# Side-chain substitutions in a nanobody against 4a-hydroxytetrahydrobiopterin dehydratase

The target was 4a-hydroxytetrahydrobiopterin dehydratase from Rhodotorula.

Target sequence: MLAHVLSRQHGARVLSSVTQRMSSTSNAALRRQLASPESLEGLQQKGWIVASGPGEGTQKLTRDYKFPNFIEAWGFMSRVAIWAEKLNHHPEWSNVYNRVSIALTTHDEGNRLTALDVKMADRIEQLAGEQAS

Starting nanobody, numbered sequentially along the chain: DVQLQASGGGSVQAGGSLRLSCVASQNIFDFLVMGWYRQVPGSQRERVALISRTATSYAGSVEGRFTISRDNAKNSIYLQMNNLKPEDSAVYYCRADDDGNYWGQGTQVTVSS

Folding the sequences together gives this model.
Amino acid sequence: MLAHVLSRQHGARVLSSVTQRMSSTSNAALRRQLASPESLEGLQQKGWIVASGPGEGTQKLTRDYKFPNFIEAWGFMSRVAIWAEKLNHHPEWSNVYNRVSIALTTHDEGNRLTALDVKMADRIEQLAGEQAS
Amino acid sequence: DVQLQASGGGSVQAGGSLRLSCVASQNIFDFLVMGWYRQVPGSQRERVALISRTATSYAGSVEGRFTISRDNAKNSIYLQMNNLKPEDSAVYYCRADDDGNYWGQGTQVTVSS
């Protein structure tokens, strides 16, 4: 209901539409695009780790988070799960009380890192920042 | 407030080795990601090596030559630097990521030809 109203208003503004269209690459396309070294370095600068996977030539993008308690950790995980479904890109992850461990890789690309892994990691970082505040 | 004390820098000839240490004022098990960064004057700090509970990673320029490790009993992380090159000369900083970013004051590494 709300979505069709917003799309009508959004589509009416030529200037806004033109400026907001800078990146329209689909998640399916991002899943087939290997992550750029620059994007991975940006995430690693923030504390993500690009690690070797279990097989030759495989990689995973990992991050650990700690929260004050389980309620906060579960709240974070719940928001990540919603975004994982929106992006159709789901992490390998675990939770022990207030700690959450996340690993991202793209199985369809031979367990290598793709632009979709980066997009998901950027979203996870945003969610973690909003949660810790 | 978390204090990180980095040490172990110095001058060495190319091909030599150094071992950096970073001692934390608190139990480092609470730090989910720790690491080493380096900076030359006029540049941003760049990642050298990271360590988490489950993984390590290295900048490509140091992989195979540098090894990061941690010792929870001593509240410390280490950077073993082998086969040093002049381009490794920088101030090295340790970092801890917990519920904030904490940095040590750095230790100078100078590698001469």

All structures and outcomes below were computed, and none was confirmed by experiment.

Trial 1. The prediction for R53A, in CDR2, was essentially no change in binding from the starting design, the initial reference. Binder R53 had hydrogen-bonded to target S101, whereas alanine only grazed target D64. Binder V33 gained packing against target I49, and binder S57 a hydrogen bond to the target V50 backbone. Binder Y37 and R45 lost their hydrogen bonds to target Q45, and binder L50 left target G47. These changes may have offset one another, and the reference was kept.

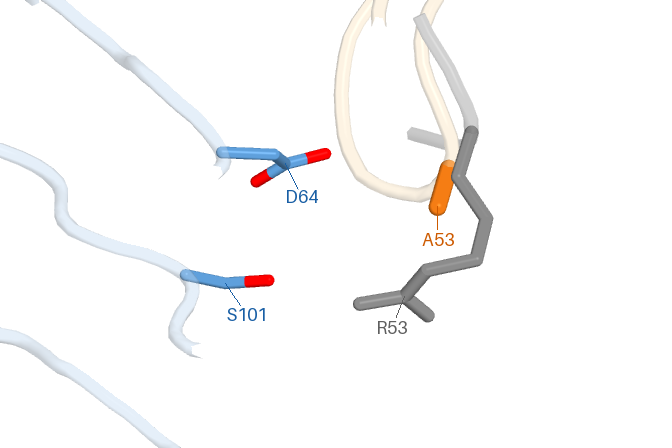
R53A is shown with target D64 and S101, with the old side chain gray, the new one orange and target residues blue. Only one of the repeated predictions is pictured each time, with dashes for its possible hydrogen bonds; the description keeps to bonds found in a majority of the models.

Trial 2. F29D, in CDR1, left the predicted affinity about where it was. Both phenylalanine and aspartate made only marginal contact with target R99. A carboxylate can pair with arginine, but no salt bridge formed here, and the substitution was not retained.

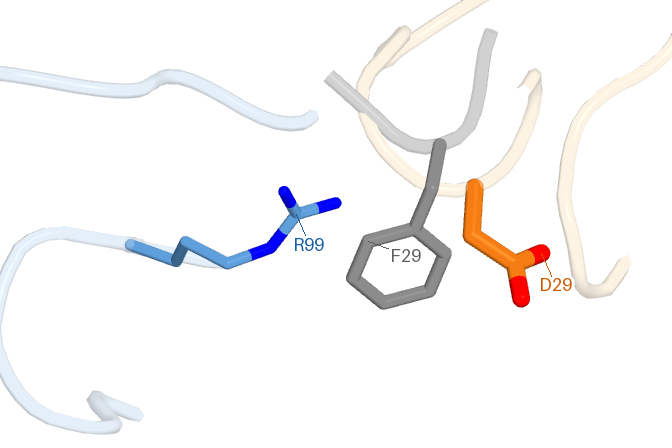
F29D is shown with target R99.

Trial 3. With S52L, in CDR2, predicted binding weakened greatly. The binder's serine had lain just within reach of target I49 and D64, and the leucine variant could not be placed reliably on the target. Leucine may have needed more room than this site offered. The reference stood.

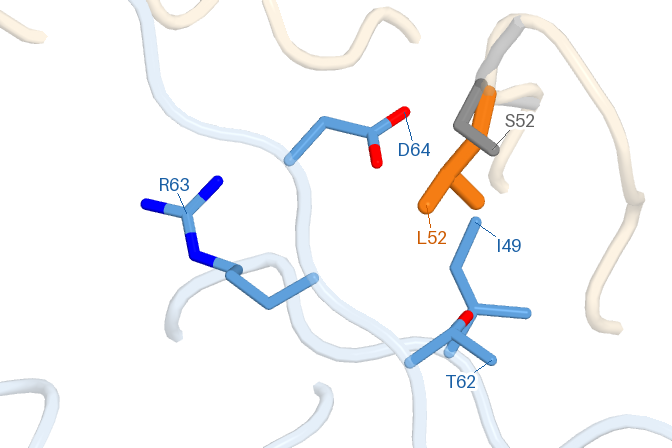
S52L is overlaid on the earlier design's pose, with target I49, T62, R63 and D64.

Trial 4. S57N, also in CDR2, appeared in the model to compromise binding severely. Serine had brushed target Q44, I49 and V50, while asparagine yielded no dependable arrangement of the complex. A polar amide may have been hard to accommodate beside this partly nonpolar surface, though no contacts were available to confirm it. Serine was kept.

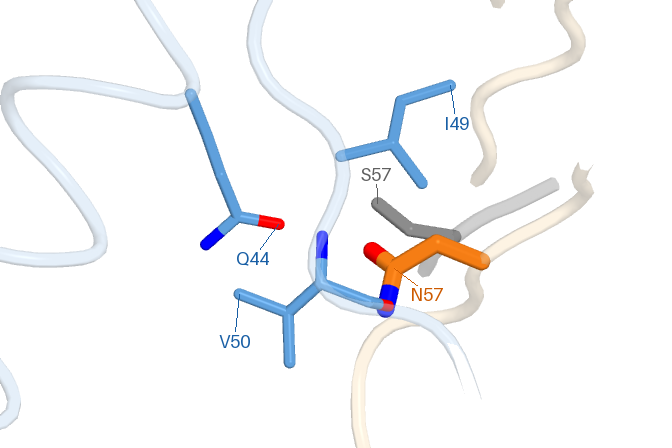
S57N is shown with target Q44, I49 and V50.

Trial 5. S57M was expected to leave the strength of the complex roughly unchanged. Methionine replaced serine's light contacts with packing against target I49. Binder V33 also met I49, and binder A55 met target T62, while the bonds from binder Y37 and R45 to target Q45 and the contact of binder L50 with target G47 disappeared. Since this long, flexible, nonpolar side chain was tolerated, size alone could not explain the asparagine result. The reference did not change.

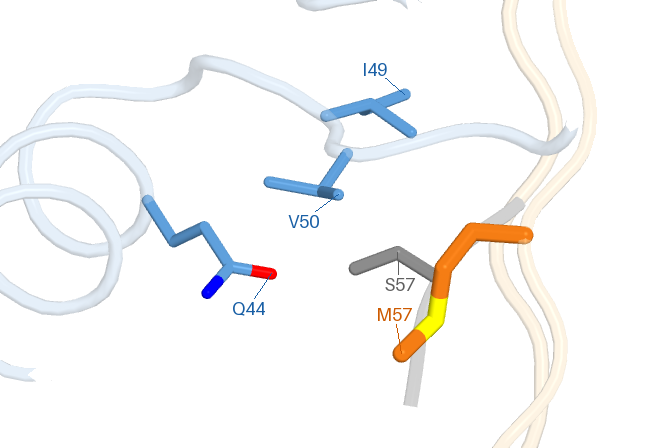
S57M is shown with target Q44, I49 and V50.

Trial 6. The F29M variant, modelled with the target, seemed no different as a binder. Methionine gave up the faint contact with target R99 and found no lasting replacement. Binder R47 gained packing against target Q45, and binder R95 lost its hydrogen bond to the target K46 backbone. With aromatic, acidic and aliphatic residues all faring alike, position 29 appeared peripheral, and phenylalanine stayed.

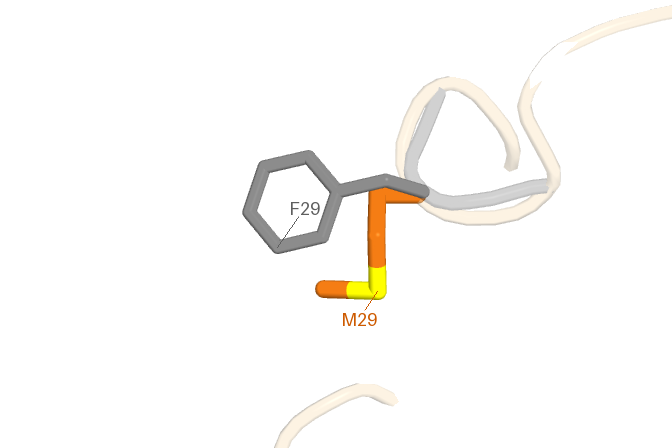
F29M is shown with the old binder overlaid on the new pose and no target residue near enough to draw.

Trial 7. The prediction for S57G was a large gain in binding. Glycine itself only skimmed target I49 and V50, but binder T54 gained a hydrogen bond to target D64, and binder A55 packed against target T62. Binder Y37 and R45 again released target Q45, and binder L50 released G47. Those losses and the T62 contact had also accompanied the neutral S57M, so the bond to D64 was the distinguishing gain. Glycine, with no side chain and greater backbone freedom, may have let CDR2 settle more favorably against the target's strands. This variant became the reference.

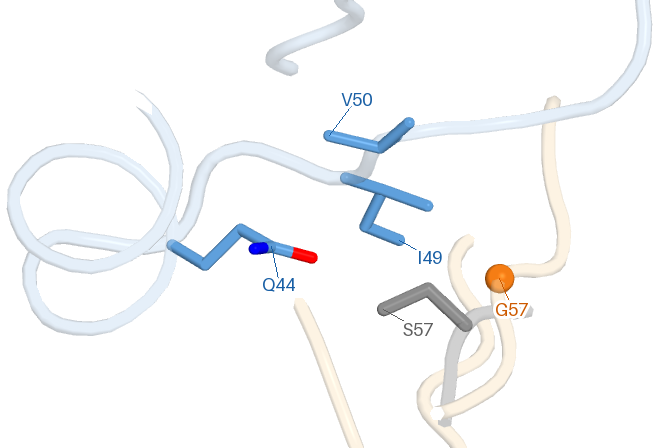
S57G is shown with target Q44, I49 and V50.

Trial 8. T54Y, in CDR2, lowered the predicted affinity. The threonine hydrogen bond to target D64 gave way to tyrosine packing against target S101, and binder D30 lost a salt bridge that it made with target R99 in the reference. A short hydroxyl-bearing side chain apparently suited the D64 carboxylate better than a long aromatic one. Threonine was retained.

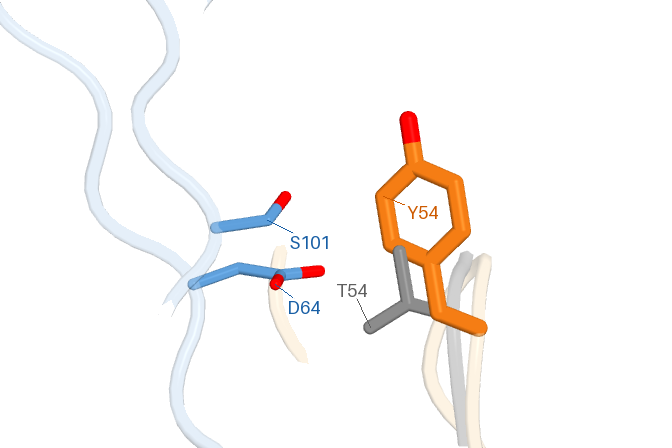
T54Y is shown with target D64 and S101.

Trial 9. With R53E, predicted binding held about steady. In the reference, binder R53 packed against target R99, bringing two positive charges close together. Glutamate turned this into a salt bridge, but binder D30 lost its own bridge to R99. One ion pair had seemingly been traded for another, and the substitution was not carried forward.

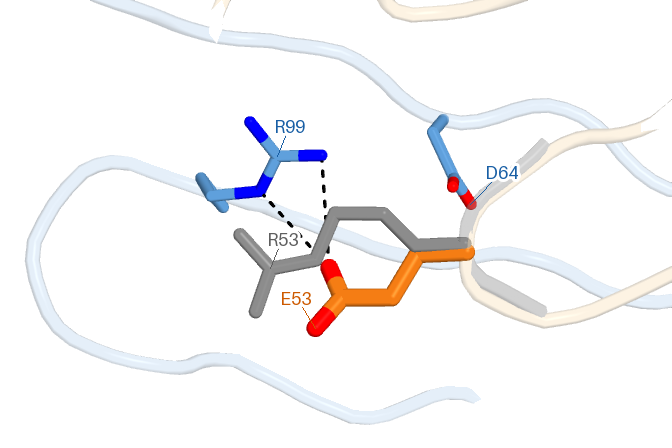
R53E is shown with target D64 and R99.

Trial 10. D98E, in CDR3, appeared neutral in the model. Aspartate and glutamate each formed a salt bridge with target K66, whose flexible side chain could presumably adjust to the extra methylene group. The reference was kept.

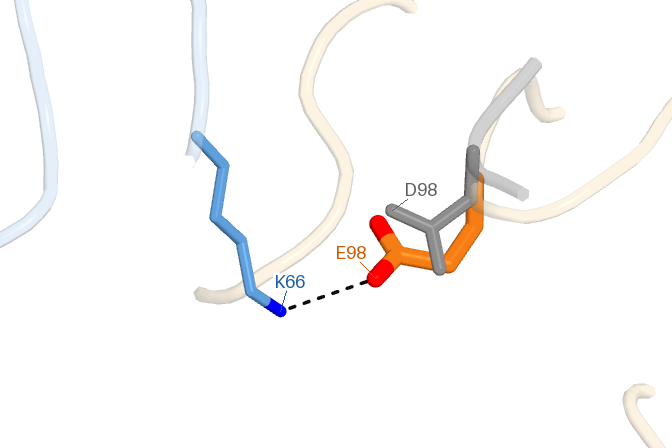
D98E is shown with target K66.

Trial 11. L50I, in CDR2, was expected to weaken the complex. Both isomers packed against target I49, so the contacts did not explain the loss. Isoleucine branches closer to the backbone and may have fitted this nonpolar patch less well. Leucine remained.

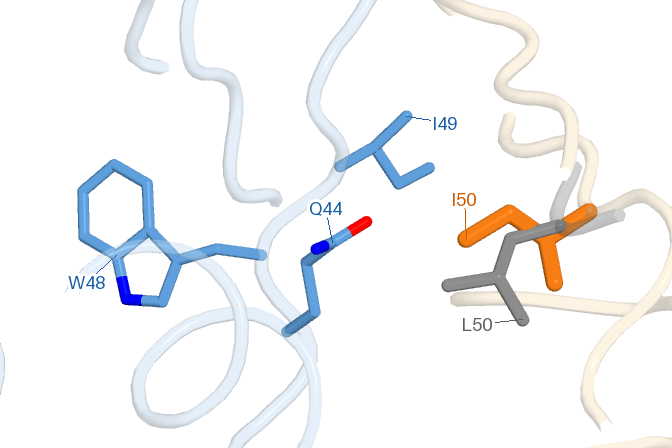
L50I is shown with target Q44, W48 and I49.

Trial 12. The modelled F31L variant, altered in CDR1, seemed to bind about as well as the reference. Phenylalanine had been at the edge of contact with target R99, and leucine made no persistent contact. The ring evidently added little to the interface, and the substitution was not adopted.

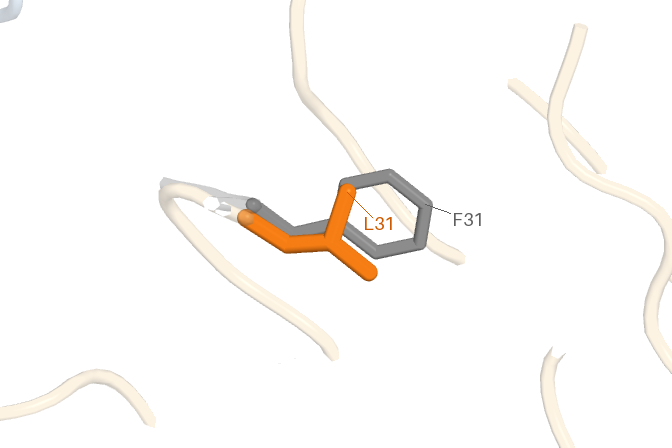
F31L is shown with no target residue near enough to draw.

Trial 13. The prediction for D97V, in CDR3, was a gain in binding. Binder D97 had formed a salt bridge with target R63 in the starting design, but it had no stable contact in the reference, and valine made none either. Binder R95 gained a hydrogen bond to the target Q45 backbone, while binder D30 lost its bridge to target R99. The benefit was probably indirect: removing an unpaired carboxylate may have eased burial of the loop or freed R95 to reach the target. The variant, S57G/D97V, became the reference.

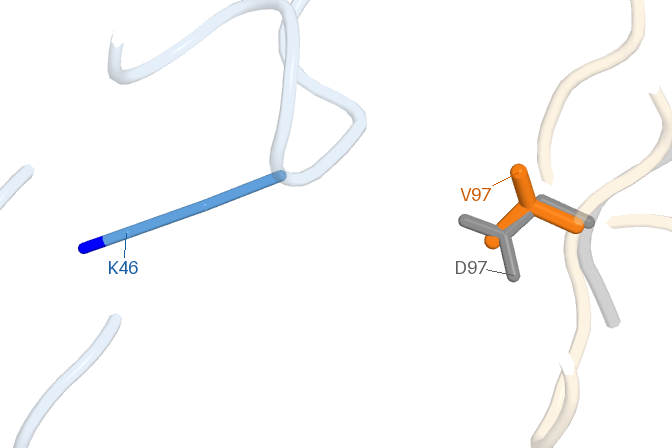
D97V is shown with target K46.

Trial 14. V97L raised the predicted affinity. Where valine had made no lasting contact, leucine just reached target K46 and G47. The longer nonpolar side chain may have covered a little more of this helix end and the adjoining loop, though such light contact explained the gain only in part. Leucine was carried into the reference alongside G57.

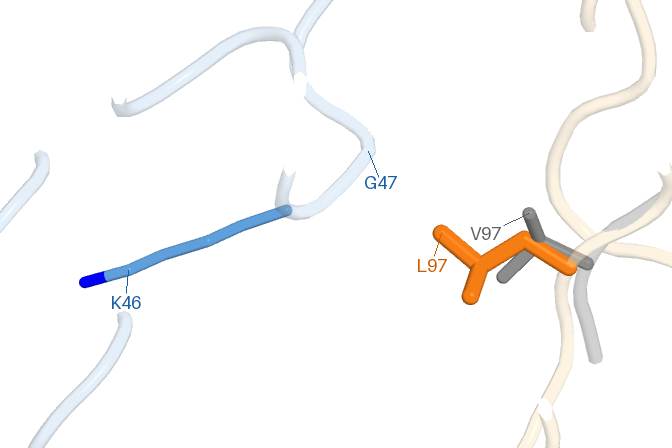
V97L is shown with target K46 and G47.

Trial 15. With S52V, predicted binding fell sharply. Serine had again made only glancing contact with target I49 and D64, and the valine variant, like the earlier leucine one, had no trustworthy placement on the target. Together the two suggested that the site needed serine's small size, its hydroxyl or both. The reference stood.

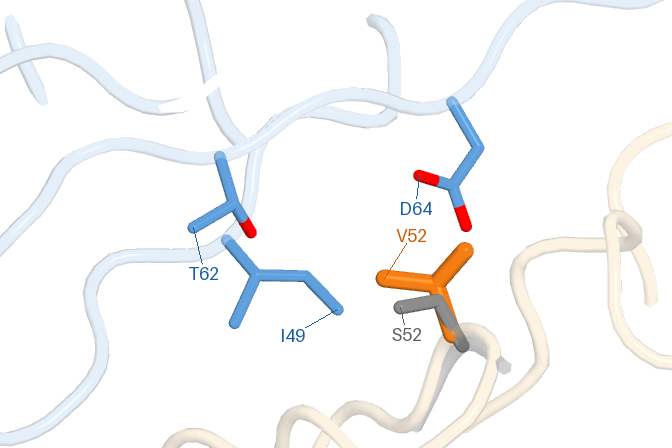
S52V is overlaid on the earlier design's pose, with target I49, T62 and D64.

Trial 16. R95Q, in CDR3, appeared in the model to impair binding. Arginine had hydrogen-bonded to the target Q45 backbone, whereas the shorter, neutral glutamine held no contact. Binder A55 also lost its packing against target I49, and a new hydrogen bond from binder E63 to target S52 apparently did not compensate. Arginine's reach and positive charge probably suited the backbone carbonyls at the end of the target helix, and it was retained.

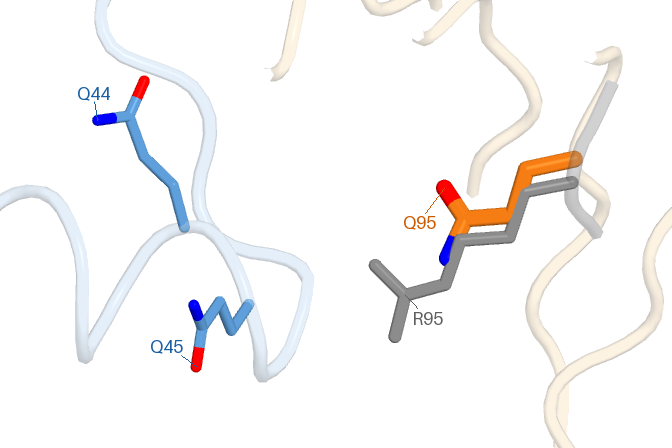
R95Q is shown with target Q44 and Q45.

The best design was the reference from trial 14, which differed from the start by S57G/D97L. It was predicted to bind far better than the starting nanobody, and its interface was modelled with confidence.

Final sequence: DVQLQASGGGSVQAGGSLRLSCVASQNIFDFLVMGWYRQVPGSQRERVALISRTATGYAGSVEGRFTISRDNAKNSIYLQMNNLKPEDSAVYYCRALDDGNYWGQGTQVTVSS

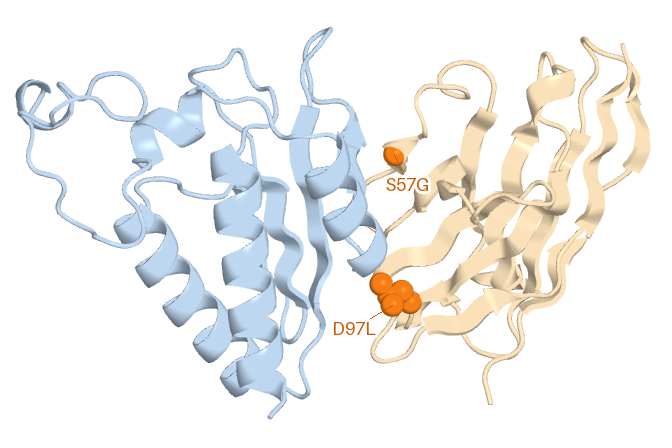
The whole final complex is shown with the target pale blue, the binder pale orange and the side chains that differ from the start as orange spheres.

The predictions favored a compact CDR2 against the target's strands. This meant glycine at binder position 57, serine at 52, leucine at 50 against target I49, and threonine at 54 bonding to target D64, with binder A55 resting on target I49 and T62. In CDR3 they favored arginine at 95, directed at the target Q45 backbone, and a nonpolar residue at 97, where leucine did best. Three further binder residues carried the final interface but were never varied: L32 against target D64 and Y65, V33 against target G47, and framework R47, which paired with target E41 and bonded to Q44.

The predictions disfavored branched nonpolar residues at binder position 52, asparagine at 57, tyrosine at 54, isoleucine at 50, glutamine at 95 and an unpaired aspartate at 97. Positions 29, 31, 53 and 98 tolerated the substitutions tried, and even a new salt bridge to target R99 brought no predicted gain when it displaced an existing one.